The target is the bacterial transcriptional regulator MntR.

Target sequence: MVNIGKKVTASKEDYLKAIWSLSERHTETAQEAGTNDLSALLGVSPPAVSKMLKQMEQQALIAHTPYRGVSLTKKGRQVALKIVRRHRLLECFLVEVLKYDLHEAHDESERLEHHISHRFEEQIDALLGHPDRCPHGSPIPNRNGDFRSGSLR

Starting binder: MSEPEKRFIELAKNDPEEAGEIFRELAKNGMKEAALVFLELFAQYLEGEPYEVFKKVKEEIKSSQ

Modelled complex:
């Protein structure tokens, strides 16, 4: 049985990022993420998606919305946007300091985002000059998970 | 040379332990060989104590699992 307060795993962080992408990234009005859309986006079977979402609901990371699918709780959104911020900062660092190409930077960032420390994150933010956007042009959310007004997410 | 690269080299000169810690964390998280390559590369801009710190960090990473 999973205990309340257990650390969010890398797999759950990937799900939270995907739910954010489907439900909040492109709209100012929150929408629900459908399980079939999550299955397609994550490359995971629908039964596996359903099992993971049940666990994440038990951890209060998501909420089930009858007839529609799932949405992020405040807790889940905070985790999702922390990971989005790490991903986008890591891409900048790998490209601009370590000279990775964009594709390599994306792949490494997908792995590293789950494991780097808060200290590491703050260091690369400072070295990069507190960048507003990643190399792909996507805005980097601030430490509180906020985007600049009017920015595409 | 980009501004972030210049800032990193300046950090390595002024606080080499902090700069070295960036590479320790990369190595710990599956980028050991990349960390070693970049430690060697950036060490070329260093001398004296900062250079010795980067050399020490490189040896520590080489000997770690």
């Amino acid at each position: 049985m999973v205990n309340i307060g257990k650390k969010v795993t890398a797999s759950k962080e990937d799900y939270l990022k995907a739910i954010w992408s489907l439900s909040e990234r492109h709209t100012e009005t929150a929408q629900e993420a459908g399980t079939n859309d999550l299955s397609a986006l994550l490359g995971v079977s629908p039964p596996a998606v359903s099992k993971m979402l049940k666990q994440m609901e038990q951890q209060a990371l998501i909420a089930h919305t009858p007839y529609r699918g799932v949405s992020l709780t405040k807790k889940g959104r905070q985790v999702a946007l922390k990971i989005v911020r790490r991903h986008r900062l890591l891409e900048c660092f790998l490209v601009e300091v370590l000279k990775y190409d964009l594709h390599e930077a994306h792949d490494e960032s997908e792995r590293l985002e789950h494991h780097i420390s808060h200290r590491f994150e703050e260091q690369i933010d400072a070295l990069l000059g507190h960048p507003d956007r990643c190399p792909h042009g996507s805005p980097i959310p601030n430490r509180n998970g906020d985007f600049r007004s009017g920015s595409l997410r | 040379m980009s501004e972030p690269e210049k800032r990193f080299i300046e950090l390595a000169k002024n606080d080499p332990e902090e700069a070295g810690e960036i590479f320790r964390e990369l190595a710990k998280n599956g980028m050991k060989e990349a960390a070693l390559v970049f430690l060697e590369l950036f060490a070329q801009y260093l001398e004296g104590e900062p250079y010795e710190v980067f050399k020490k960090v490189k040896e520590e990473i080489k000997s770690s699992q």

Every structure and binding effect we discuss is a computed prediction, presumably a reasonable guess, and none is a measurement.

## Variant 1: R7I + E18Q

Binder R7, in helix 1, rests against target L127 and hydrogen-bonds to its backbone. E18, in helix 2, forms a salt bridge with target R119 and a hydrogen bond with Q123. Introducing R7I + E18Q sharply lowers the predicted affinity. No reliable complex emerges, so we cannot separate the two mutations, and the starting binder remains our reference.

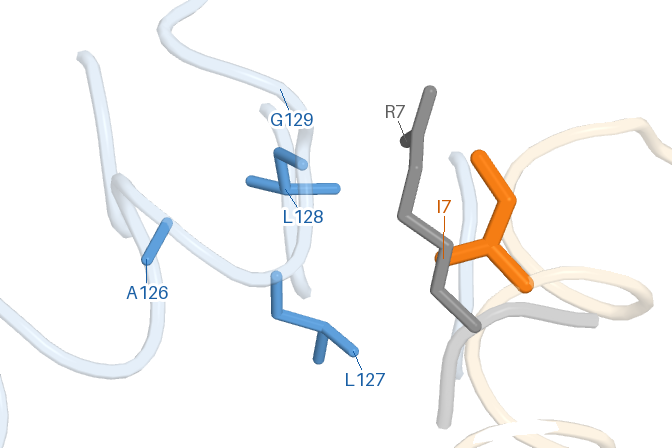
R7I beside target L127 and L128, with the old side chain in gray, the new one in orange and the target's residues in blue. These views use one predicted model apiece and draw its polar contacts as dashes; the discussion ignores those that don't recur across predictions.

## Variant 2: E18V + F38K

We change E18 again, together with F38, which lies in helix 3 against target L98 and Y100. E18V + F38K likely favors complex formation, and becomes the reference. V18 leans on target Q123, giving up the salt bridge. K38 still touches L98 and adds a hydrogen bond to its backbone. Lysine may suit this spot by combining a greasy stem with a polar tip, though either mutation could explain the gain.

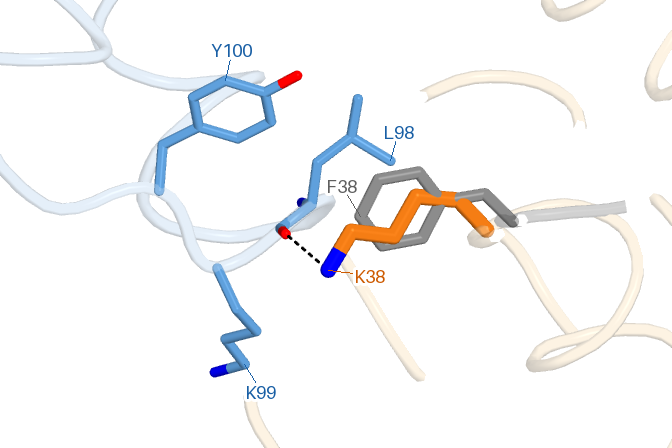
F38K next to target L98, K99 and Y100.

## Variant 3: R7E + I22L

Binder R7 holds target L127, while I22, in helix 2, contacts F120 and Q123. Our calculations indicate that R7E + I22L is roughly neutral, so the reference stands. E7 only grazes L127, and L22 retains F120. Leucine presumably preserves the hydrophobic fit, and the arginine's hydrogen bond looks dispensable.

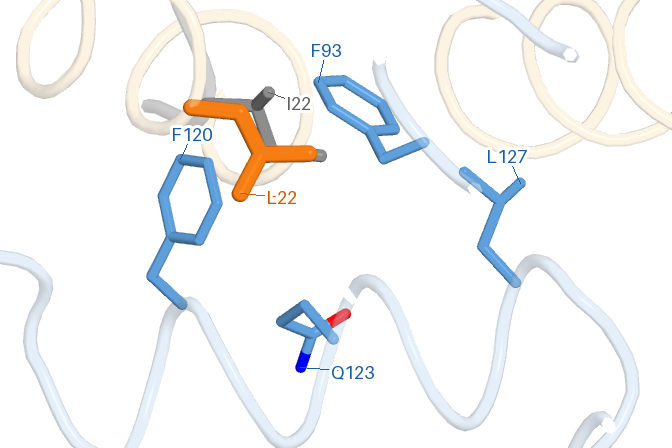
I22L among target F93, F120, Q123 and L127.

## Variant 4: L11F + M31V

In the reference, L11 of helix 1 has no stable partner, and M31, in a loop, nestles among target L94, Y100 and L112. Introducing L11F + M31V greatly weakens predicted binding, and we discard it. F11 reaches target L127, but V31 touches Y100 and E108 while losing both leucines. Valine may be too short, although phenylalanine could share the blame.

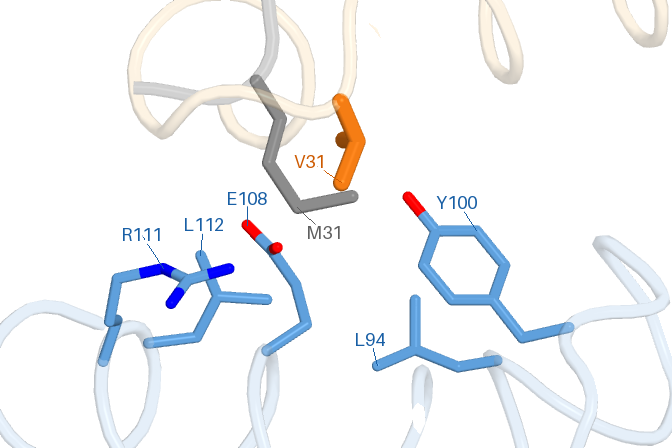
M31V with target L94, Y100, E108 and L112.

## Variant 5: L11Y + A34D

Now L11 changes alongside A34, a helix 3 residue that just brushes target Y100. L11Y + A34D likely leaves complex formation about the same, and is not kept. Y11 meets target L127, and D34 hydrogen-bonds to Y100. The backbone-directed hydrogen bonds from binder S2 and R7 disappear, perhaps cancelling those gains.

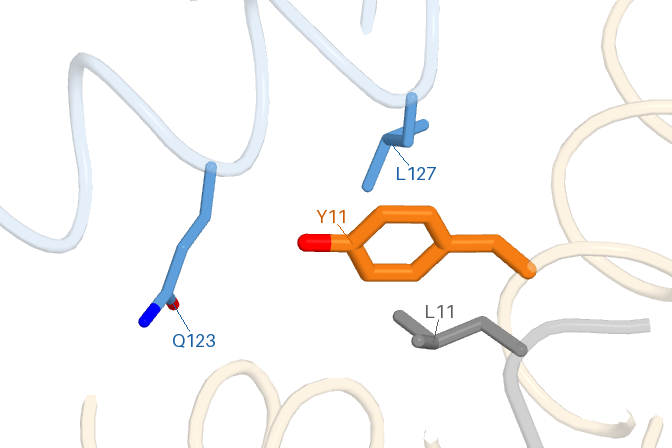
L11Y near target Q123 and L127.

## Variant 6: F8M

Binder F8, in helix 1, sits against target V97 and L127. Our calculations indicate that F8M favors complex formation, making this the new reference. Methionine keeps both partners, while binder E21 gains a salt bridge with target R119 and I22 reaches F93. A flexible hydrophobic chain may let the helices settle better than a rigid ring does.

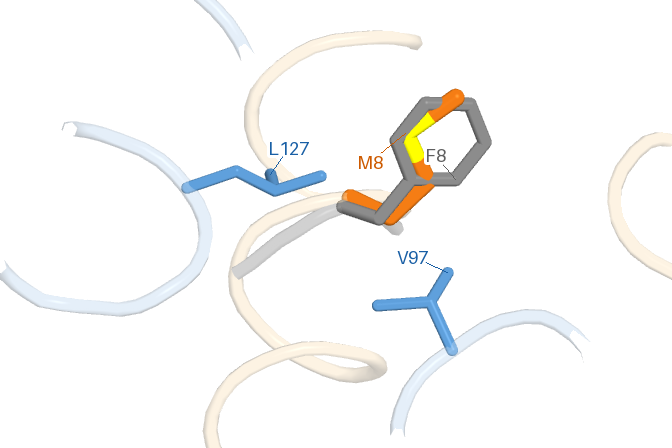
F8M against target V97 and L127.

## Variant 7: E5Q + K56R

E5, in the binder's first helix, forms a salt bridge with target K99, whereas K56, in helix 4, makes no lasting contact. Introducing E5Q + K56R keeps the predicted affinity about level, and the reference is unchanged. Q5 hydrogen-bonds to the backbone of target V97, possibly compensating for the lost charge pair. R56 remains outside the interface.

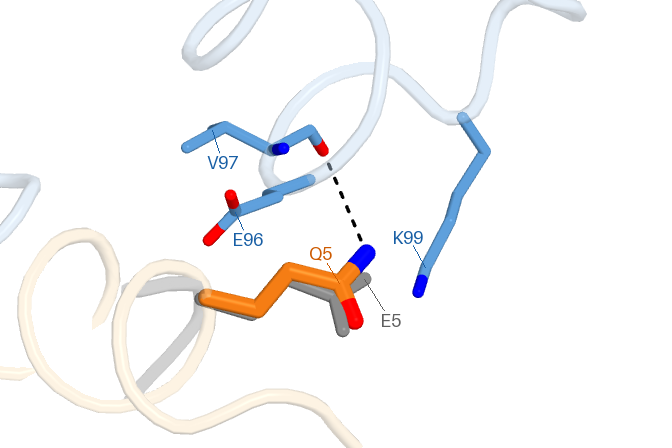
E5Q beside target E96, V97 and K99.

## Variant 8: M31A

The binder's M31 currently touches target L94, Y100, E108 and L112. M31A likely disfavors complex formation, so methionine stays. Alanine merely skims Y100 and E108, and binder E21 loses its salt bridge. This single mutation suggests that the site needs a side chain long enough to reach the target's leucines, consistent with the valine variant.

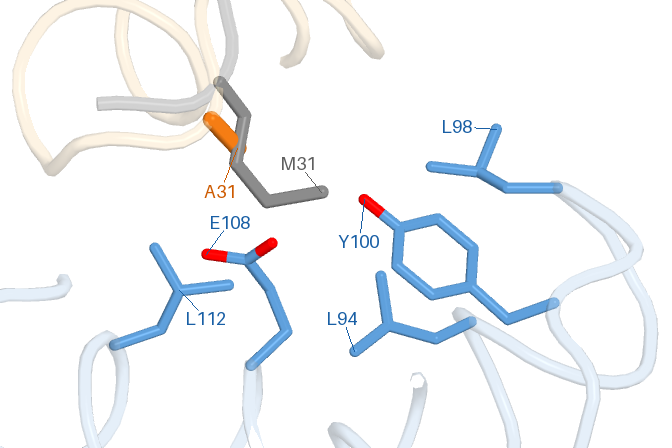
M31A facing target L94, Y100, E108 and L112.

## Variant 9: P4D + L26M

Binder P4, early in helix 1, contacts target E96 and L128. L26, in helix 2, lies against F93 and F120. Our calculations indicate that P4D + L26M strongly disfavors complex formation, and we drop it. There is no trustworthy pose to inspect. Aspartate might be repelled by E96, but we cannot rule out the methionine.

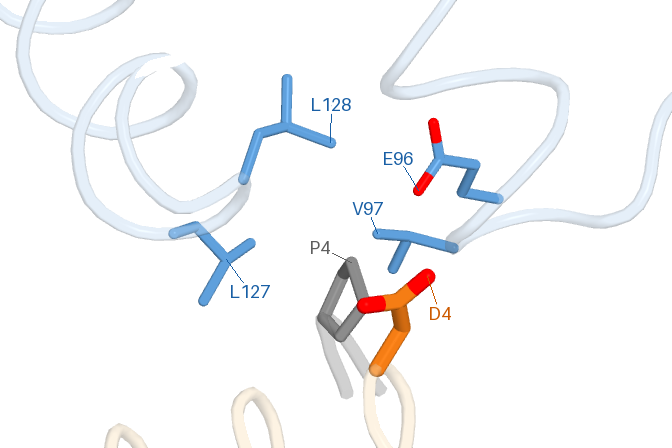
P4D near target E96 and L128, with the variant laid onto the reference pose.

## Variant 10: K38R

Binder K38 touches target L98 and hydrogen-bonds to its backbone. Introducing K38R leaves the predicted affinity essentially unchanged, so we retain lysine. Arginine still rests on L98, but bonds to the backbone of V97 instead. Either long, basic side chain seems able to find a carbonyl here.

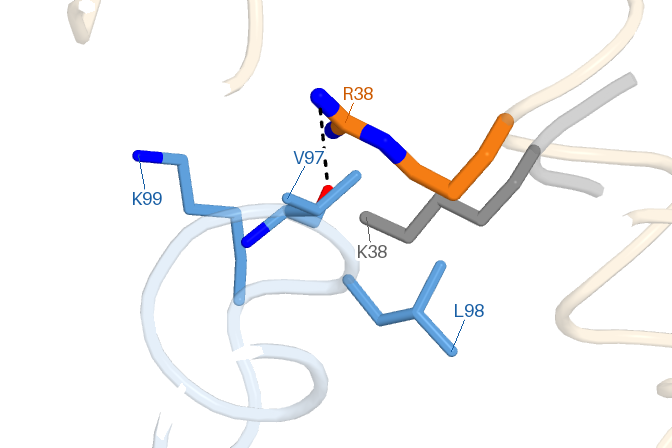
K38R alongside target V97, L98 and K99.

## Variant 11: F42L

F42, in the binder's third helix, touches target V97. F42L likely has little effect on complex formation, and is not carried forward. Leucine loses steady contact with the target, but binder K38 now touches V97 and bonds to its backbone, perhaps making up for the ring.

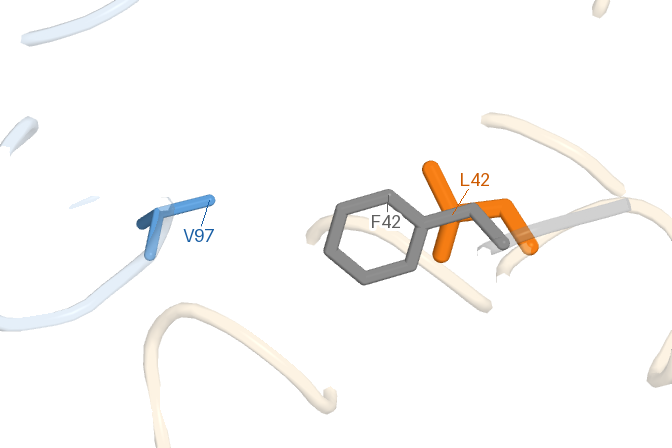
F42L opposite target V97.

## Variant 12: E21D

Binder E21, in helix 2, forms a salt bridge with target R119. Our calculations indicate that E21D is about neutral toward complex formation, and the reference holds. The shorter aspartate hardly reaches R119. That charge pair probably contributes little, as is common when water competes for both partners.

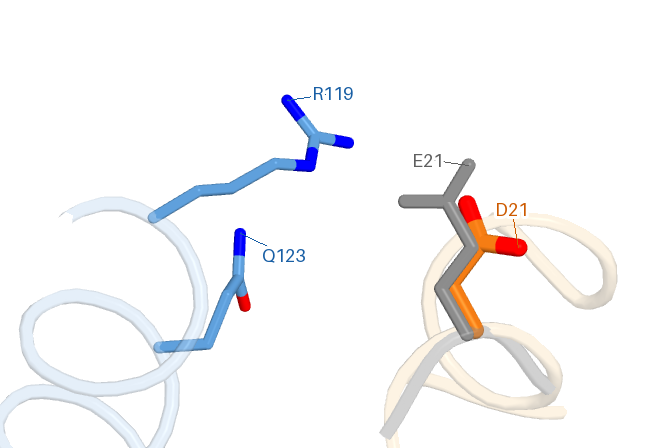
E21D with target R119 and Q123.

## Variant 13: P4L + K38F

Binder P4 contacts target E96 and L128, and K38 engages L98 and its backbone. Introducing P4L + K38F severely lowers the predicted affinity, and we reject it. No convincing complex forms in the model. Phenylalanine cannot make lysine's hydrogen bond, but the starting binder docked with F38, so suspicion also falls on leucine.

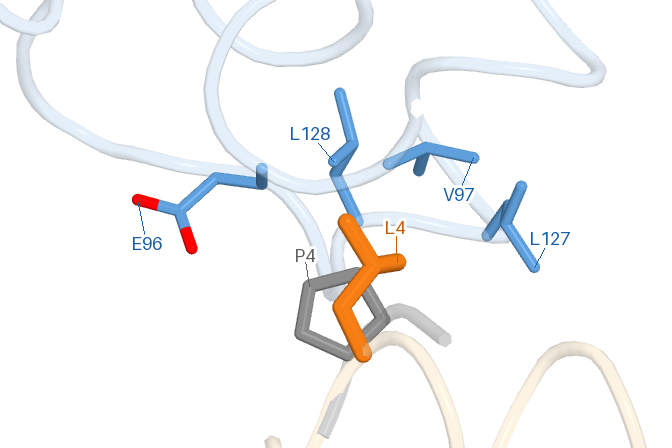
P4L near target E96, V97 and L128.

## Variant 14: R7M + E25I

Binder R7 bonds to the backbone of target L127. E25, in helix 2, lies on F120 and hydrogen-bonds to S117, including its backbone. R7M + E25I likely disfavors complex formation heavily, so the reference stays. The model finds no dependable pose. Since R7E was tolerated in an earlier pair, losing glutamate's hydrogen bonds is the likelier cause, though neither mutation is tested alone.

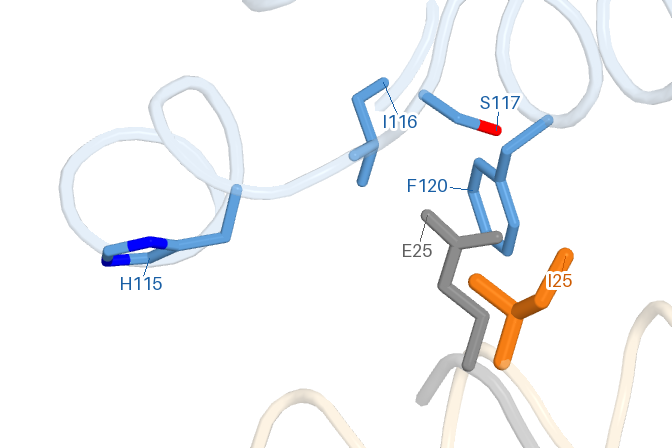
E25I beside target I116, S117 and F120.

## Variant 15: P4G + R24L

Here P4, against target E96 and L128, changes with R24, a helix 2 residue lacking any steady target contact. Our calculations indicate that P4G + R24L favors complex formation, and it becomes the reference. G4 scarcely touches the target, and L24 finds no partner. However, binder E5 gains a backbone-to-backbone hydrogen bond with E96 while losing its salt bridge, and S2 reaches K99. Glycine may let the N-terminus approach more closely, although L24 could help indirectly.

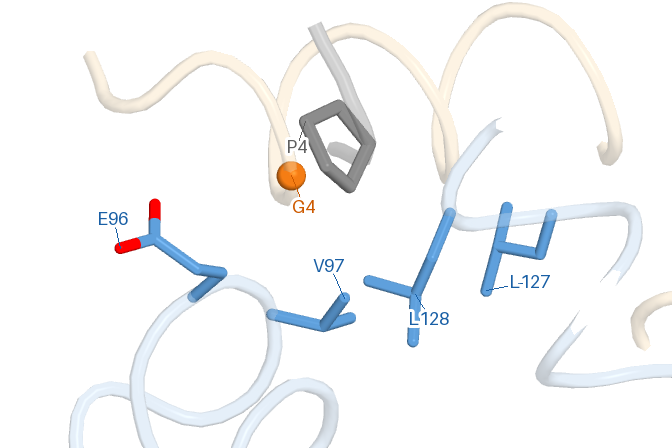
P4G next to target E96, V97 and L128.

## Variant 16: G4L + I22E

Binder G4 lightly brushes target E96 and V97, while I22 sits among F93, F120 and Q123. Introducing G4L + I22E drastically reduces the predicted affinity, and we set it aside. No credible pose remains. Burying a charge against two aromatic rings should be costly, but the pair does not isolate that effect.

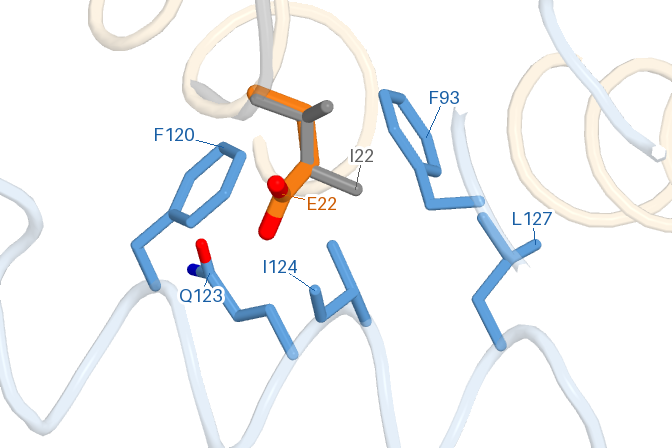
I22E among target F93, F120 and Q123, with the variant superimposed on the reference pose.

## Variant 17: G4L

Now we change only G4, that light contact with target E96 and V97. G4L likely disfavors complex formation by a wide margin, so glycine stays. Leucine touches target E96 and L128, but binder S2 and E5 both lose their hydrogen bonds to the E96 backbone. Its bulk plausibly props the N-terminus away, which could also account for the earlier pairs containing L4.

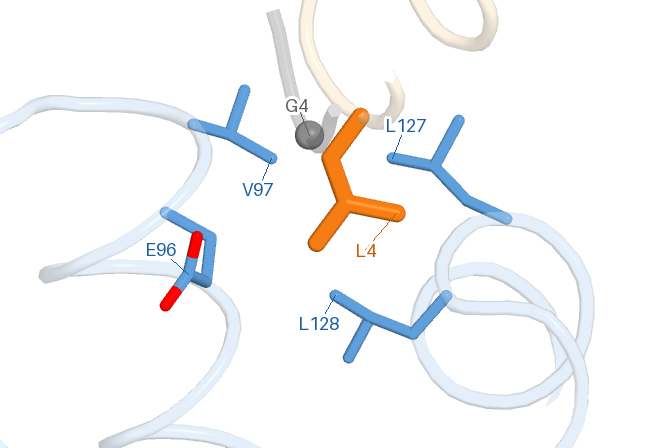
G4L against target E96 and L128.

## Variant 18: G4L + M31F

The same G4 mutation is paired with a change at M31, which contacts target Y100, E108 and L112. Our calculations indicate that G4L + M31F strongly disfavors complex formation, and it is not adopted. The pose is too uncertain to read. Because G4L alone causes a large predicted loss, we learn little about phenylalanine.

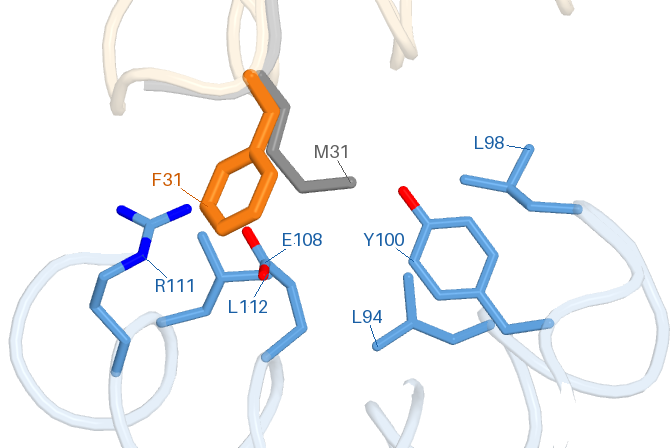
M31F near target Y100, E108 and L112, with the variant overlaid on the reference pose.

## Variant 19: E5Q

Binder E5 now touches target V97 and K99, and its backbone bonds to that of E96. Introducing E5Q roughly preserves the predicted affinity, leaving the reference in place. Glutamine keeps all these contacts, though binder S2 slips off K99. A backbone hydrogen bond needs no side-chain charge, which probably explains the tolerance.

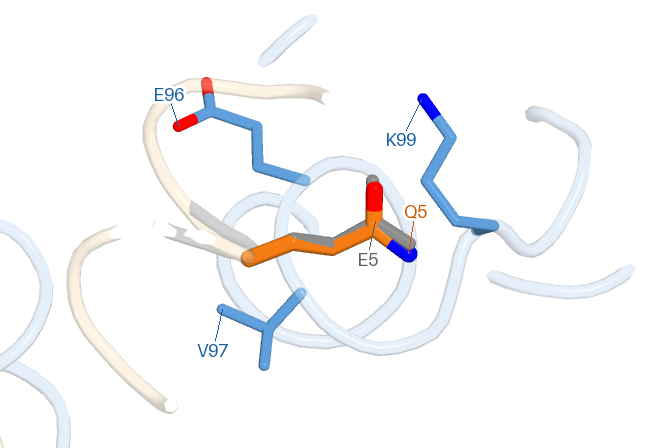
E5Q with target E96, V97 and K99.

## What MntR wants from a binder

Our best design is variant 15, carrying P4G + F8M + E18V + R24L + F38K. It has a confidently modelled interface and is predicted to bind far better than the starting binder.

Final binder: MSEGEKRMIELAKNDPEVAGEIFLELAKNGMKEAALVKLELFAQYLEGEPYEVFKKVKEEIKSSQ

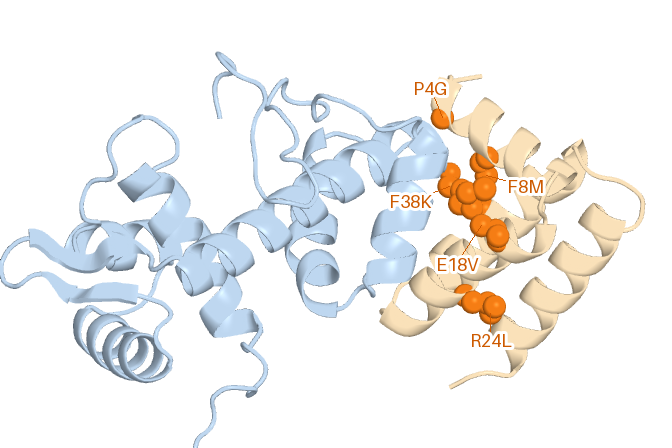
The final complex, with the target in pale blue, the binder in pale orange and the mutated side chains as orange spheres.

The predictions favor a hydrophobic center: flexible M8 against target V97 and L127, aliphatic residues at binder positions 22 and 26 against F93 and F120, and a long M31 reaching Y100 and L112. Methionine at 8 and 31 has the support of single mutations.

Around that center, they favor hydrogen bonds to the target's backbone. Binder S2 and E5 engage E96, apparently helped by glycine at position 4. E25 engages S117, N29 engages R111, and lysine or arginine at 38 engages L98 or V97. Salt bridges from binder positions 5, 18 and 21 appear expendable, and a small valine serves at 18.

Above all, the predictions argue against leucine at position 4 and against shortening position 31. Less certainly, because the evidence comes from paired mutations, they discourage a charge at 22 or a purely hydrophobic residue at 25.